Q: What is the target, and where does the binder sit on it?

A: It is a DUF5011 domain-containing protein from Algibacter, and the sequence used here may be just one domain of it. The binder, a nanobody, sits on a surface made mostly of strands, with neighbouring loops and a short helix at its edge.

Q: The target sequence is SDAAGNAATQVVRTVNVIPDTTAPVITLNGNATIDLNVGDTYTEQGATATDNIDGDLTASIVIGGVVDTNIGGTYLVTYDVSDAAGNAATQVVRTVNVIPDTTAPVIT

The starting nanobody is QVQLVESGGGLVQAGGSLRLSCTASGYDGSFKEMAWYRQAPGKERELVAAITKGGITGYADSVKGRFTISRDNTKNTVSLQMDSLKPEDTAVYYCNAWGHDPSTGRTYPFWGQGTQVTVSS

Co-folded model of the target and the binder:
């Protein structure tokens, strides 16, 4: 969360530190929510990242989490990156729903 | 060295409740994602629930509505409230946390040793 330089709020405060406070921004490739049926293949579409100071940080994105397409449920894939100054991007999350694809017929 | 320690497992009758807890030590910062997995005899380990550092959660369909994951980022603790337990929930439950390996800087899934949950009929 954001606490940098803070509260430099209107009241008397001398803050002599001028940090690079611009964090990189992560943008997903593809949809933030993906629905798959059990047995489908999950293909990681990746993300991009940019920073005002460090430029393109896409190769530095760290992807976490596991998607098991054989078991129904909601899986979370996380995307994180920090710039050279250590400013962390707001974490981005892709939600992958693996949906059972069969409803057994009712037999009467 | 990063250690994940589970607690709260045990024997419970069907319909009962347990609360699992896992506390990490030896890690600087917040984990990217924390999770509970389980492995029943003769089956592969499967995800039960996961939670991001921002509080977004995901659940296996088999536990939705019955289990609730939560985490405390300041203590690096993740918990699993398990209600309405069924014999099918019998398994070893493992704490998992995704972070970076401080020696390499690469993303690494840390695992606990597991705690047994047994649900009797």
């Amino acid at each position: 969360s954001d606490a940098a330089g803070n509260a430099a709020t209107q009241v008397v405060r001398t803050v002599n530190v001028i940090p690079d406070t611009t964090a990189p921004v992560i943008t997903l490739n593809g949809n933030a929510t993906i629905d798959l049926n059990v047995g489908d293949t999950y293909t990681e579409q990746g993300a991009t990242a940019t920073d005002n100071i460090d430029g393109d940080l896409t190769a530095s994105i760290v992807i976490g989490g596991v998607v098991d397409t054989n078991i129904g449920g909601t899986y979370l894939v996380t995307y994180d990156v920090s710039d050279a100054a250590g400013n962390a991007a707001t974490q981005v999350v892709r939600t992958v729903n693996v949906i059972p694809d069969t409803t057994a017929p009712v037999i009467t | 060295q990063v250690q994940l320690v589970e607690s709260g497992g045990g024997l419970v009758q069907a319909g009962g409740s347990l609360r699992l807890s896992c506390t990490a030590s030896g890690y600087d910062g917040s984990f990217k994602e924390m999770a509970w997995y389980r492995q029943a005899p003769g089956k592969e380990r499967e995800l039960v629930a996961a939670i991001t550092k921002g509080g977004i959660t995901g659940y296996a369909d088999s536990v939705k509505g019955r289990f609730t994951i939560s985490r405390d980022n300041t203590k690096n603790t993740v918990s699993l409230q398990m209600d309405s337990l069924k014999p099918e929930d019998t398994a070893v439950y493992y704490c998992n946390a995704w972070g970076h390996d401080p020696s390499t800087g690469r993303t690494y899934p840390f695992w606990g040793q597991g705690t047994q949950v047994t649900v009797s009929s």

How should I read the numbering and the results?

A: Residues are numbered sequentially along each chain, with no antibody scheme. All structures are computed, and so is every verdict on whether a substitution helps binding, harms it or leaves it alone; nothing is measured. Each mutant is made from, and compared with, the best design so far, called the baseline.

Q: What does G58->A do in the nanobody's CDR2?

A: The modelled interaction gets much weaker. G58 only grazes the target's T74 and L76, and with alanine there is no reliable placement of the nanobody. Glycine has no side chain and allows unusual backbone angles, so either space or backbone shape may be the problem.

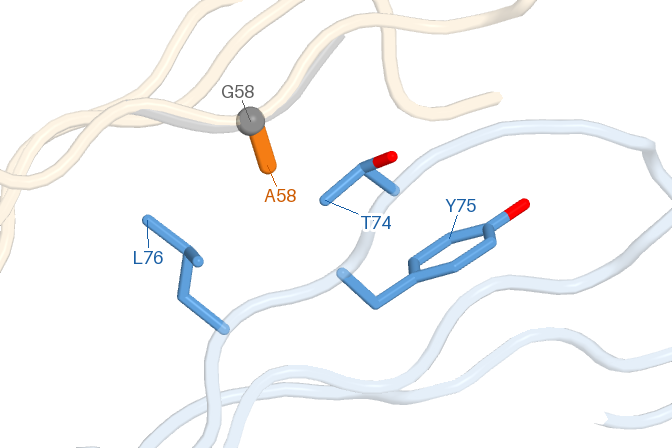
G58->A overlaid on the earlier pose near target T74, Y75 and L76, with the old side chain gray, the new one orange and target residues blue. The close-ups each come from a single predicted structure, whose polar contacts are dashed; a bond that most other predictions lack is treated as absent in the text.

Q: And G58->H at the same position?

A: This mutant is a far poorer predicted binder. The light touch on target T74 and L76 gives way to an uncertain pose. Histidine can form hydrogen bonds, but its ring presumably cannot be accommodated where glycine sits.

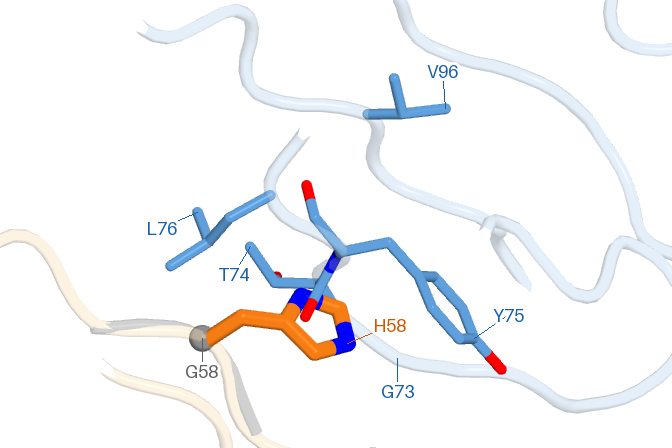
G58->H overlaid on the earlier pose, beside target G73 through L76 and V96.

Q: What about I56->T, also in CDR2?

A: Predicted affinity decreases sharply. I56 rests against the target's L76 and V93, a hydrophobic patch, while the threonine mutant has no dependable pose. Threonine is branched like isoleucine but smaller and polar, so it probably covers that patch poorly.

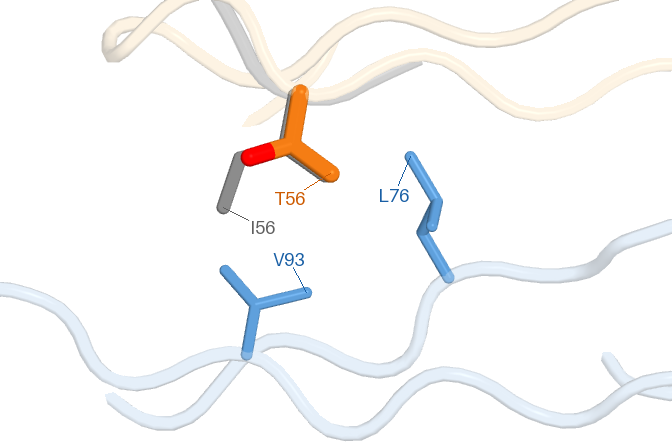
I56->T with target L76 and V93.

Q: How does the nanobody fare with G58->W?

A: The modelled interface deteriorates badly. Tryptophan puts the largest side chain where glycine just brushes target T74 and L76, and the complex can no longer be modelled with confidence. Its hydrophobic ring might suit a leucine in principle, but likely finds no room.

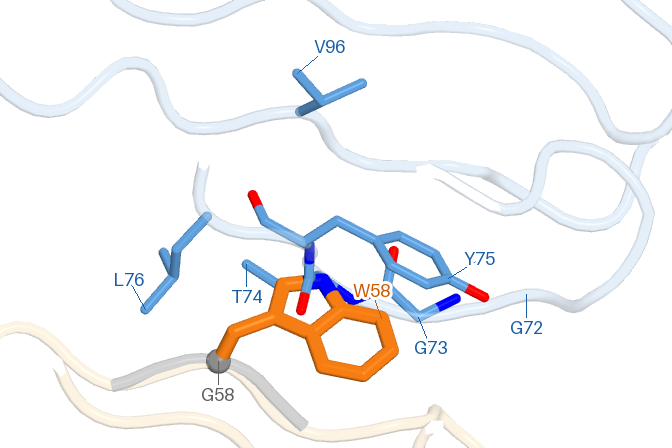
G58->W overlaid on the earlier pose, beside target G72 through L76 and V96.

Q: In CDR3, what comes of G105->R?

A: Predicted affinity increases, and this mutant becomes the baseline. G105 has no consistent contact with the target, whereas arginine reaches just far enough to skim S60 and V62. Elsewhere, the nanobody's K32 gains a salt bridge with target D80, its D61 meets target P100, and its W98 meets target V66. Since arginine's own contact is light, the benefit may come partly from the nanobody settling differently.

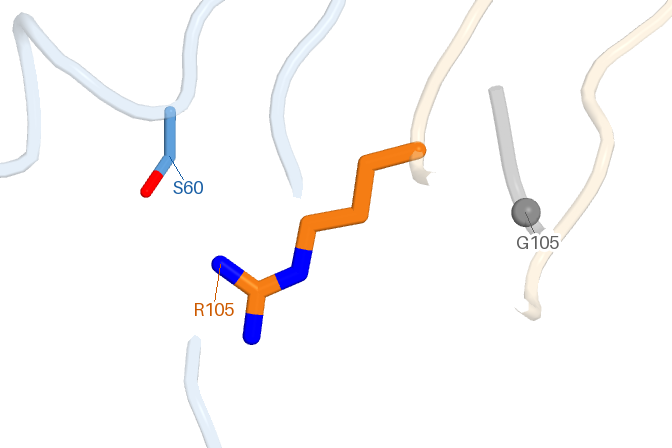
G105->R with target S60.

Q: With R105 in place, what does I51->D do in CDR2?

A: It makes a much poorer predicted binder. I51 hardly reaches target L76, and with aspartate the pose is unresolved. So faint a contact does not explain the loss. This position often faces a nanobody's core, where a charge could disturb the support for CDR2.

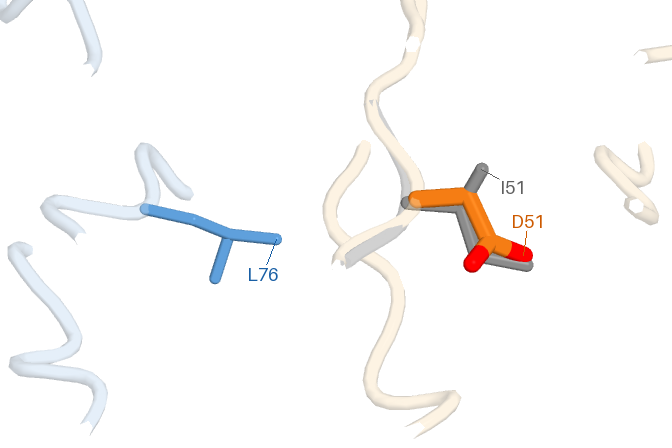
I51->D overlaid on the earlier pose near target L76.

Q: And its neighbour, T52->L?

A: The modelled interaction gets far weaker. The nanobody's T52 lies against target L76 and V93, the patch I56 also covers, and leucine leaves no trustworthy pose. Leucine is more hydrophobic, but it is longer and branches further out, so shape may matter more here than added nonpolar surface.

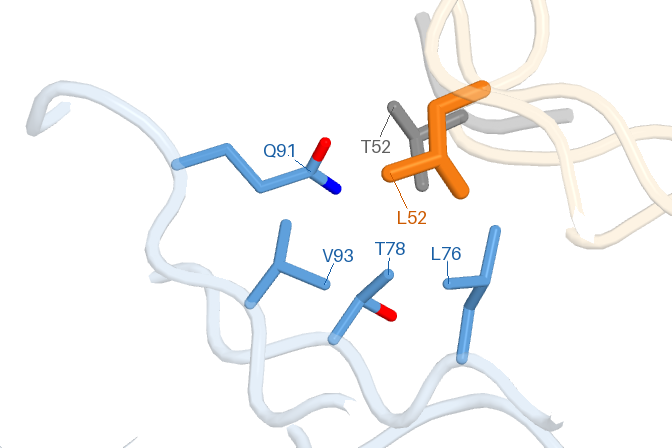
T52->L with target L76, T78, Q91 and V93.

Q: What happens with W98->E in CDR3?

A: The modelled interface improves, and E98 joins R105 in the baseline. Tryptophan lies against the target's G65 and V66; glutamate instead hydrogen-bonds to the backbone of G65. The nanobody's K32 also picks up hydrogen bonds to target T78 and the V62 backbone. Exposed loop backbone plausibly suits a polar partner, and removing the bulky ring may let nearby residues fit better.

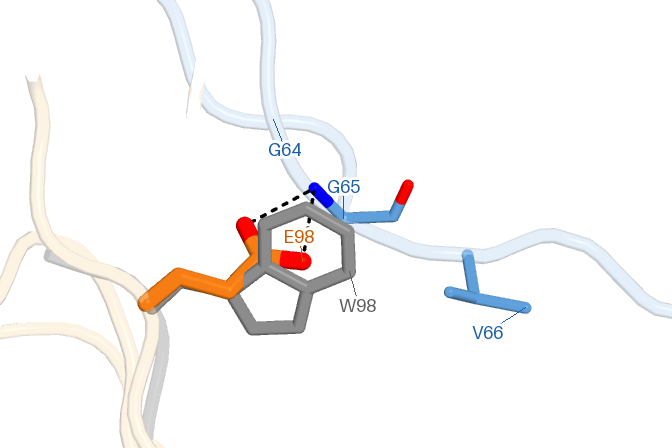
W98->E with target G64, G65 and V66.

Q: How about H100->F in the same loop?

A: Predicted affinity is essentially unchanged, so the baseline keeps histidine. H100 leans on target V62, while phenylalanine holds no lasting contact. That packing appears dispensable, or its loss is offset in a way the contacts do not show.

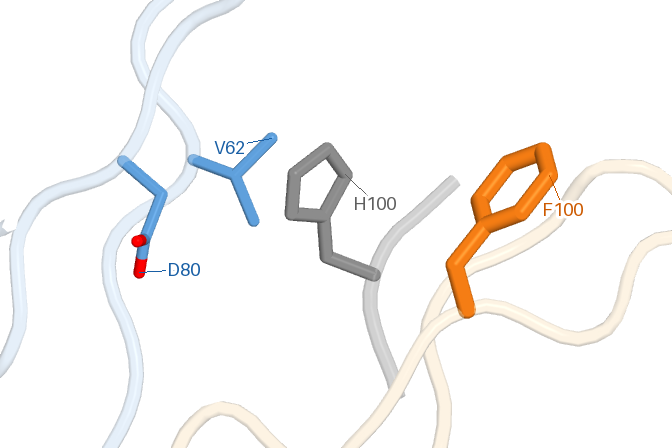
H100->F with target V62 and D80.

Q: What does Y59->P do in CDR2?

A: The modelled interface deteriorates severely. Y59 forms a backbone-to-backbone hydrogen bond with target T74. Proline still has a backbone hydrogen bond to T74, but the main-chain pairing goes and the nanobody shifts. Its Y37 now meets target I71 and its L47 pairs with the G72 backbone, while K32 loses its hydrogen bonds to V62 and T78 and its packing on D80. Proline has no amide hydrogen and restricts the backbone, which probably spoils the original alignment.

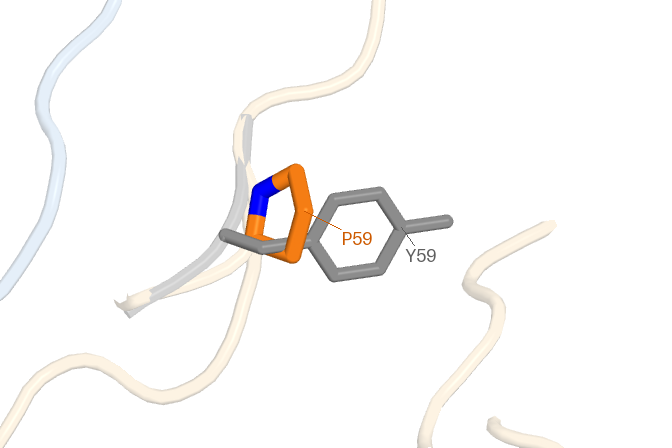
Y59->P with the old binder overlaid on the new pose, and no target residue near enough to draw.

Q: What does G58->A do now that the baseline carries R105 and E98?

A: Again it is a far poorer predicted binder. This time there is a pose to inspect, and alanine presses on target T74 and L76, which glycine only brushes. Closer contact is not always beneficial: even a methyl group may hold the chains apart or strain the nanobody's backbone.

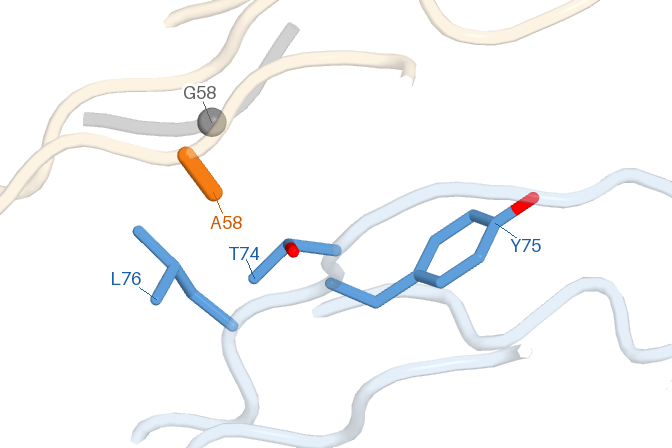
G58->A with target T74, Y75 and L76.

Q: And A50->L, at the start of CDR2?

A: Predicted affinity decreases steeply. The nanobody's A50 makes only glancing contact with target L76, and the leucine mutant cannot be placed reliably. That light contact probably does not signal an empty pocket, and leucine may crowd the residues around L76.

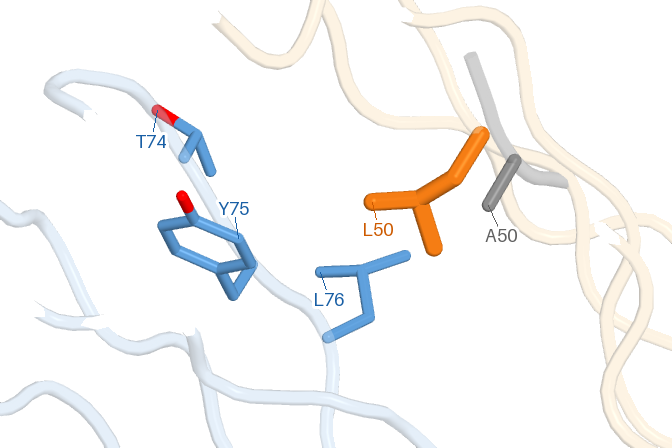
A50->L with target T74, Y75 and L76.

Q: What is the result of G58->N?

A: The modelled interaction gets much weaker, and glycine's slight contact with target T74 and L76 gives way to no convincing pose. Asparagine can often adopt backbone angles typical of glycine, yet it fares badly, as do alanine, histidine and tryptophan. Lack of space fits all of these, though a backbone requirement remains possible.

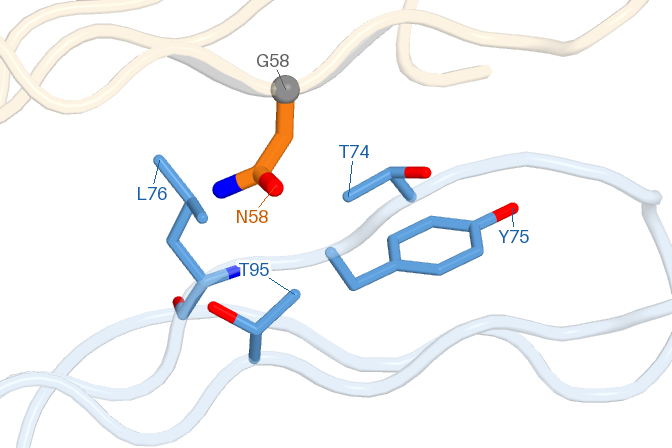
G58->N overlaid on the earlier pose, beside target T74, Y75, L76 and T95.

Q: Back in CDR3, what about R105->L?

A: The modelled interaction stays about as strong, and arginine is retained. In the current baseline, R105 hydrogen-bonds to the backbone of target A59 and rests on S60. Leucine gives up that bond and lies against S60 and V62. Positive charge therefore seems unnecessary; having a side chain that reaches this surface may be enough.

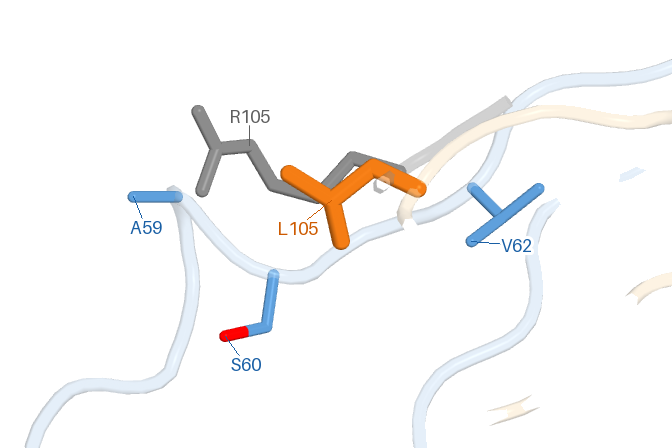
R105->L with target A59, S60 and V62.

Q: And R106->L beside it?

A: It is neither a better nor a poorer predicted binder to any real degree, so R106 stays. Arginine only skims target V62, and leucine has no persistent contact. This side chain appears to contribute little in this baseline.

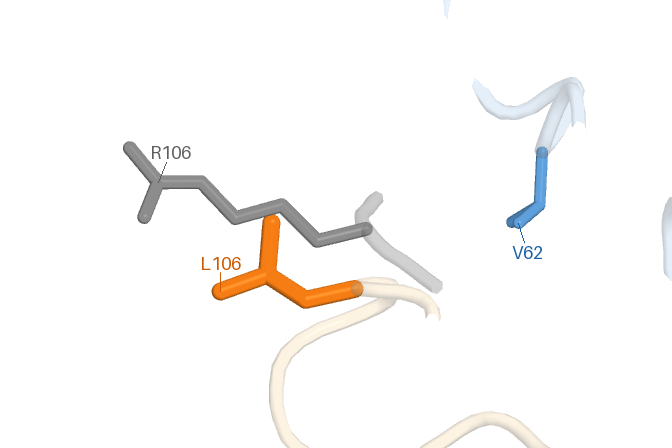
R106->L with target V62.

Q: What does K32->T do in CDR1?

A: The modelled interaction gets stronger, and the substitution enters the baseline. Lysine has a salt bridge with target D80, hydrogen bonds to T78 and the V62 backbone, and packing on V62 and D80. Threonine keeps just the D80 packing and the bond from its own backbone to target Q91. The nanobody's E98 also loses its hydrogen bond to G65, but its R105 now packs against target A59 and its T107 against G64. The shorter side chain may let CDR3 settle closer, outweighing the lost polar contacts.

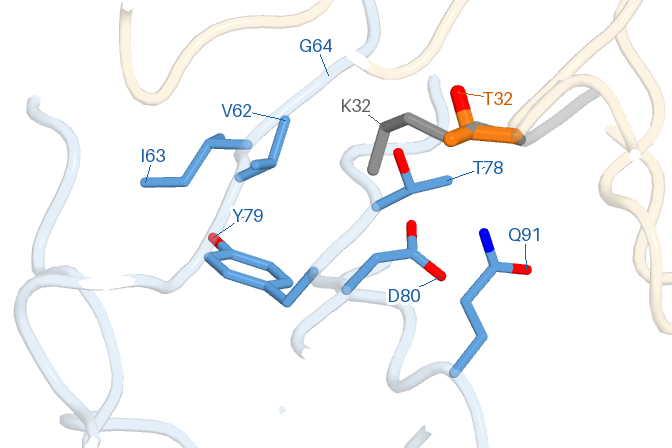
K32->T with target V62, I63, G64, T78, Y79, D80 and Q91.

Q: Which design comes out best overall?

A: The one carrying G105->R, W98->E and K32->T. It is a far better predicted binder than the starting nanobody, and its interface is modelled with confidence.

Its sequence is QVQLVESGGGLVQAGGSLRLSCTASGYDGSFTEMAWYRQAPGKERELVAAITKGGITGYADSVKGRFTISRDNTKNTVSLQMDSLKPEDTAVYYCNAEGHDPSTRRTYPFWGQGTQVTVSS

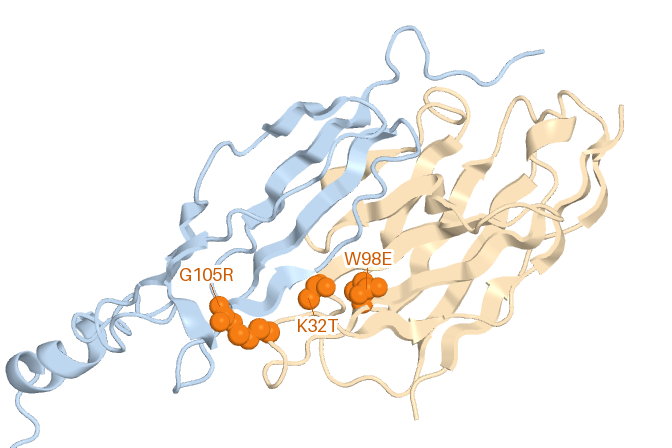
The whole final complex, with the target pale blue, the binder pale orange and the side chains that differ from the start as orange spheres.

Q: What, then, does this target want from a binder?

A: The predictions favor a closely fitted CDR2 over the target's T74, L76 and V93. On the nanobody, that means compact T52 and hydrophobic I56 against L76 and V93, small A50, nonpolar I51, glycine at 58, and a backbone at 59 that can pair with T74.

Around this centre, the nanobody's K53 forms a salt bridge with target D80, L47 rests on Y75, D61 pairs with the G72 backbone, and K64 hydrogen-bonds to T74. These contacts appear in both the starting and final models, although no mutant tests them.

The predicted gains lie in CDR1 and CDR3. They favor short threonine over lysine at 32, glutamate over tryptophan at 98 even though its hydrogen bond does not last, and a substantial side chain at 105, either arginine or leucine. In the final model, the backbones of R105 and T107 pair with target I63, and R105 hydrogen-bonds to the backbones of target T58 and A59. Nanobody positions 100 and 106 tolerate the substitutions tried.

The changes to avoid, by these predictions, are a side chain at 58, extra bulk at 50 or 52, a negative charge at 51, a smaller polar residue at 56 and proline at 59.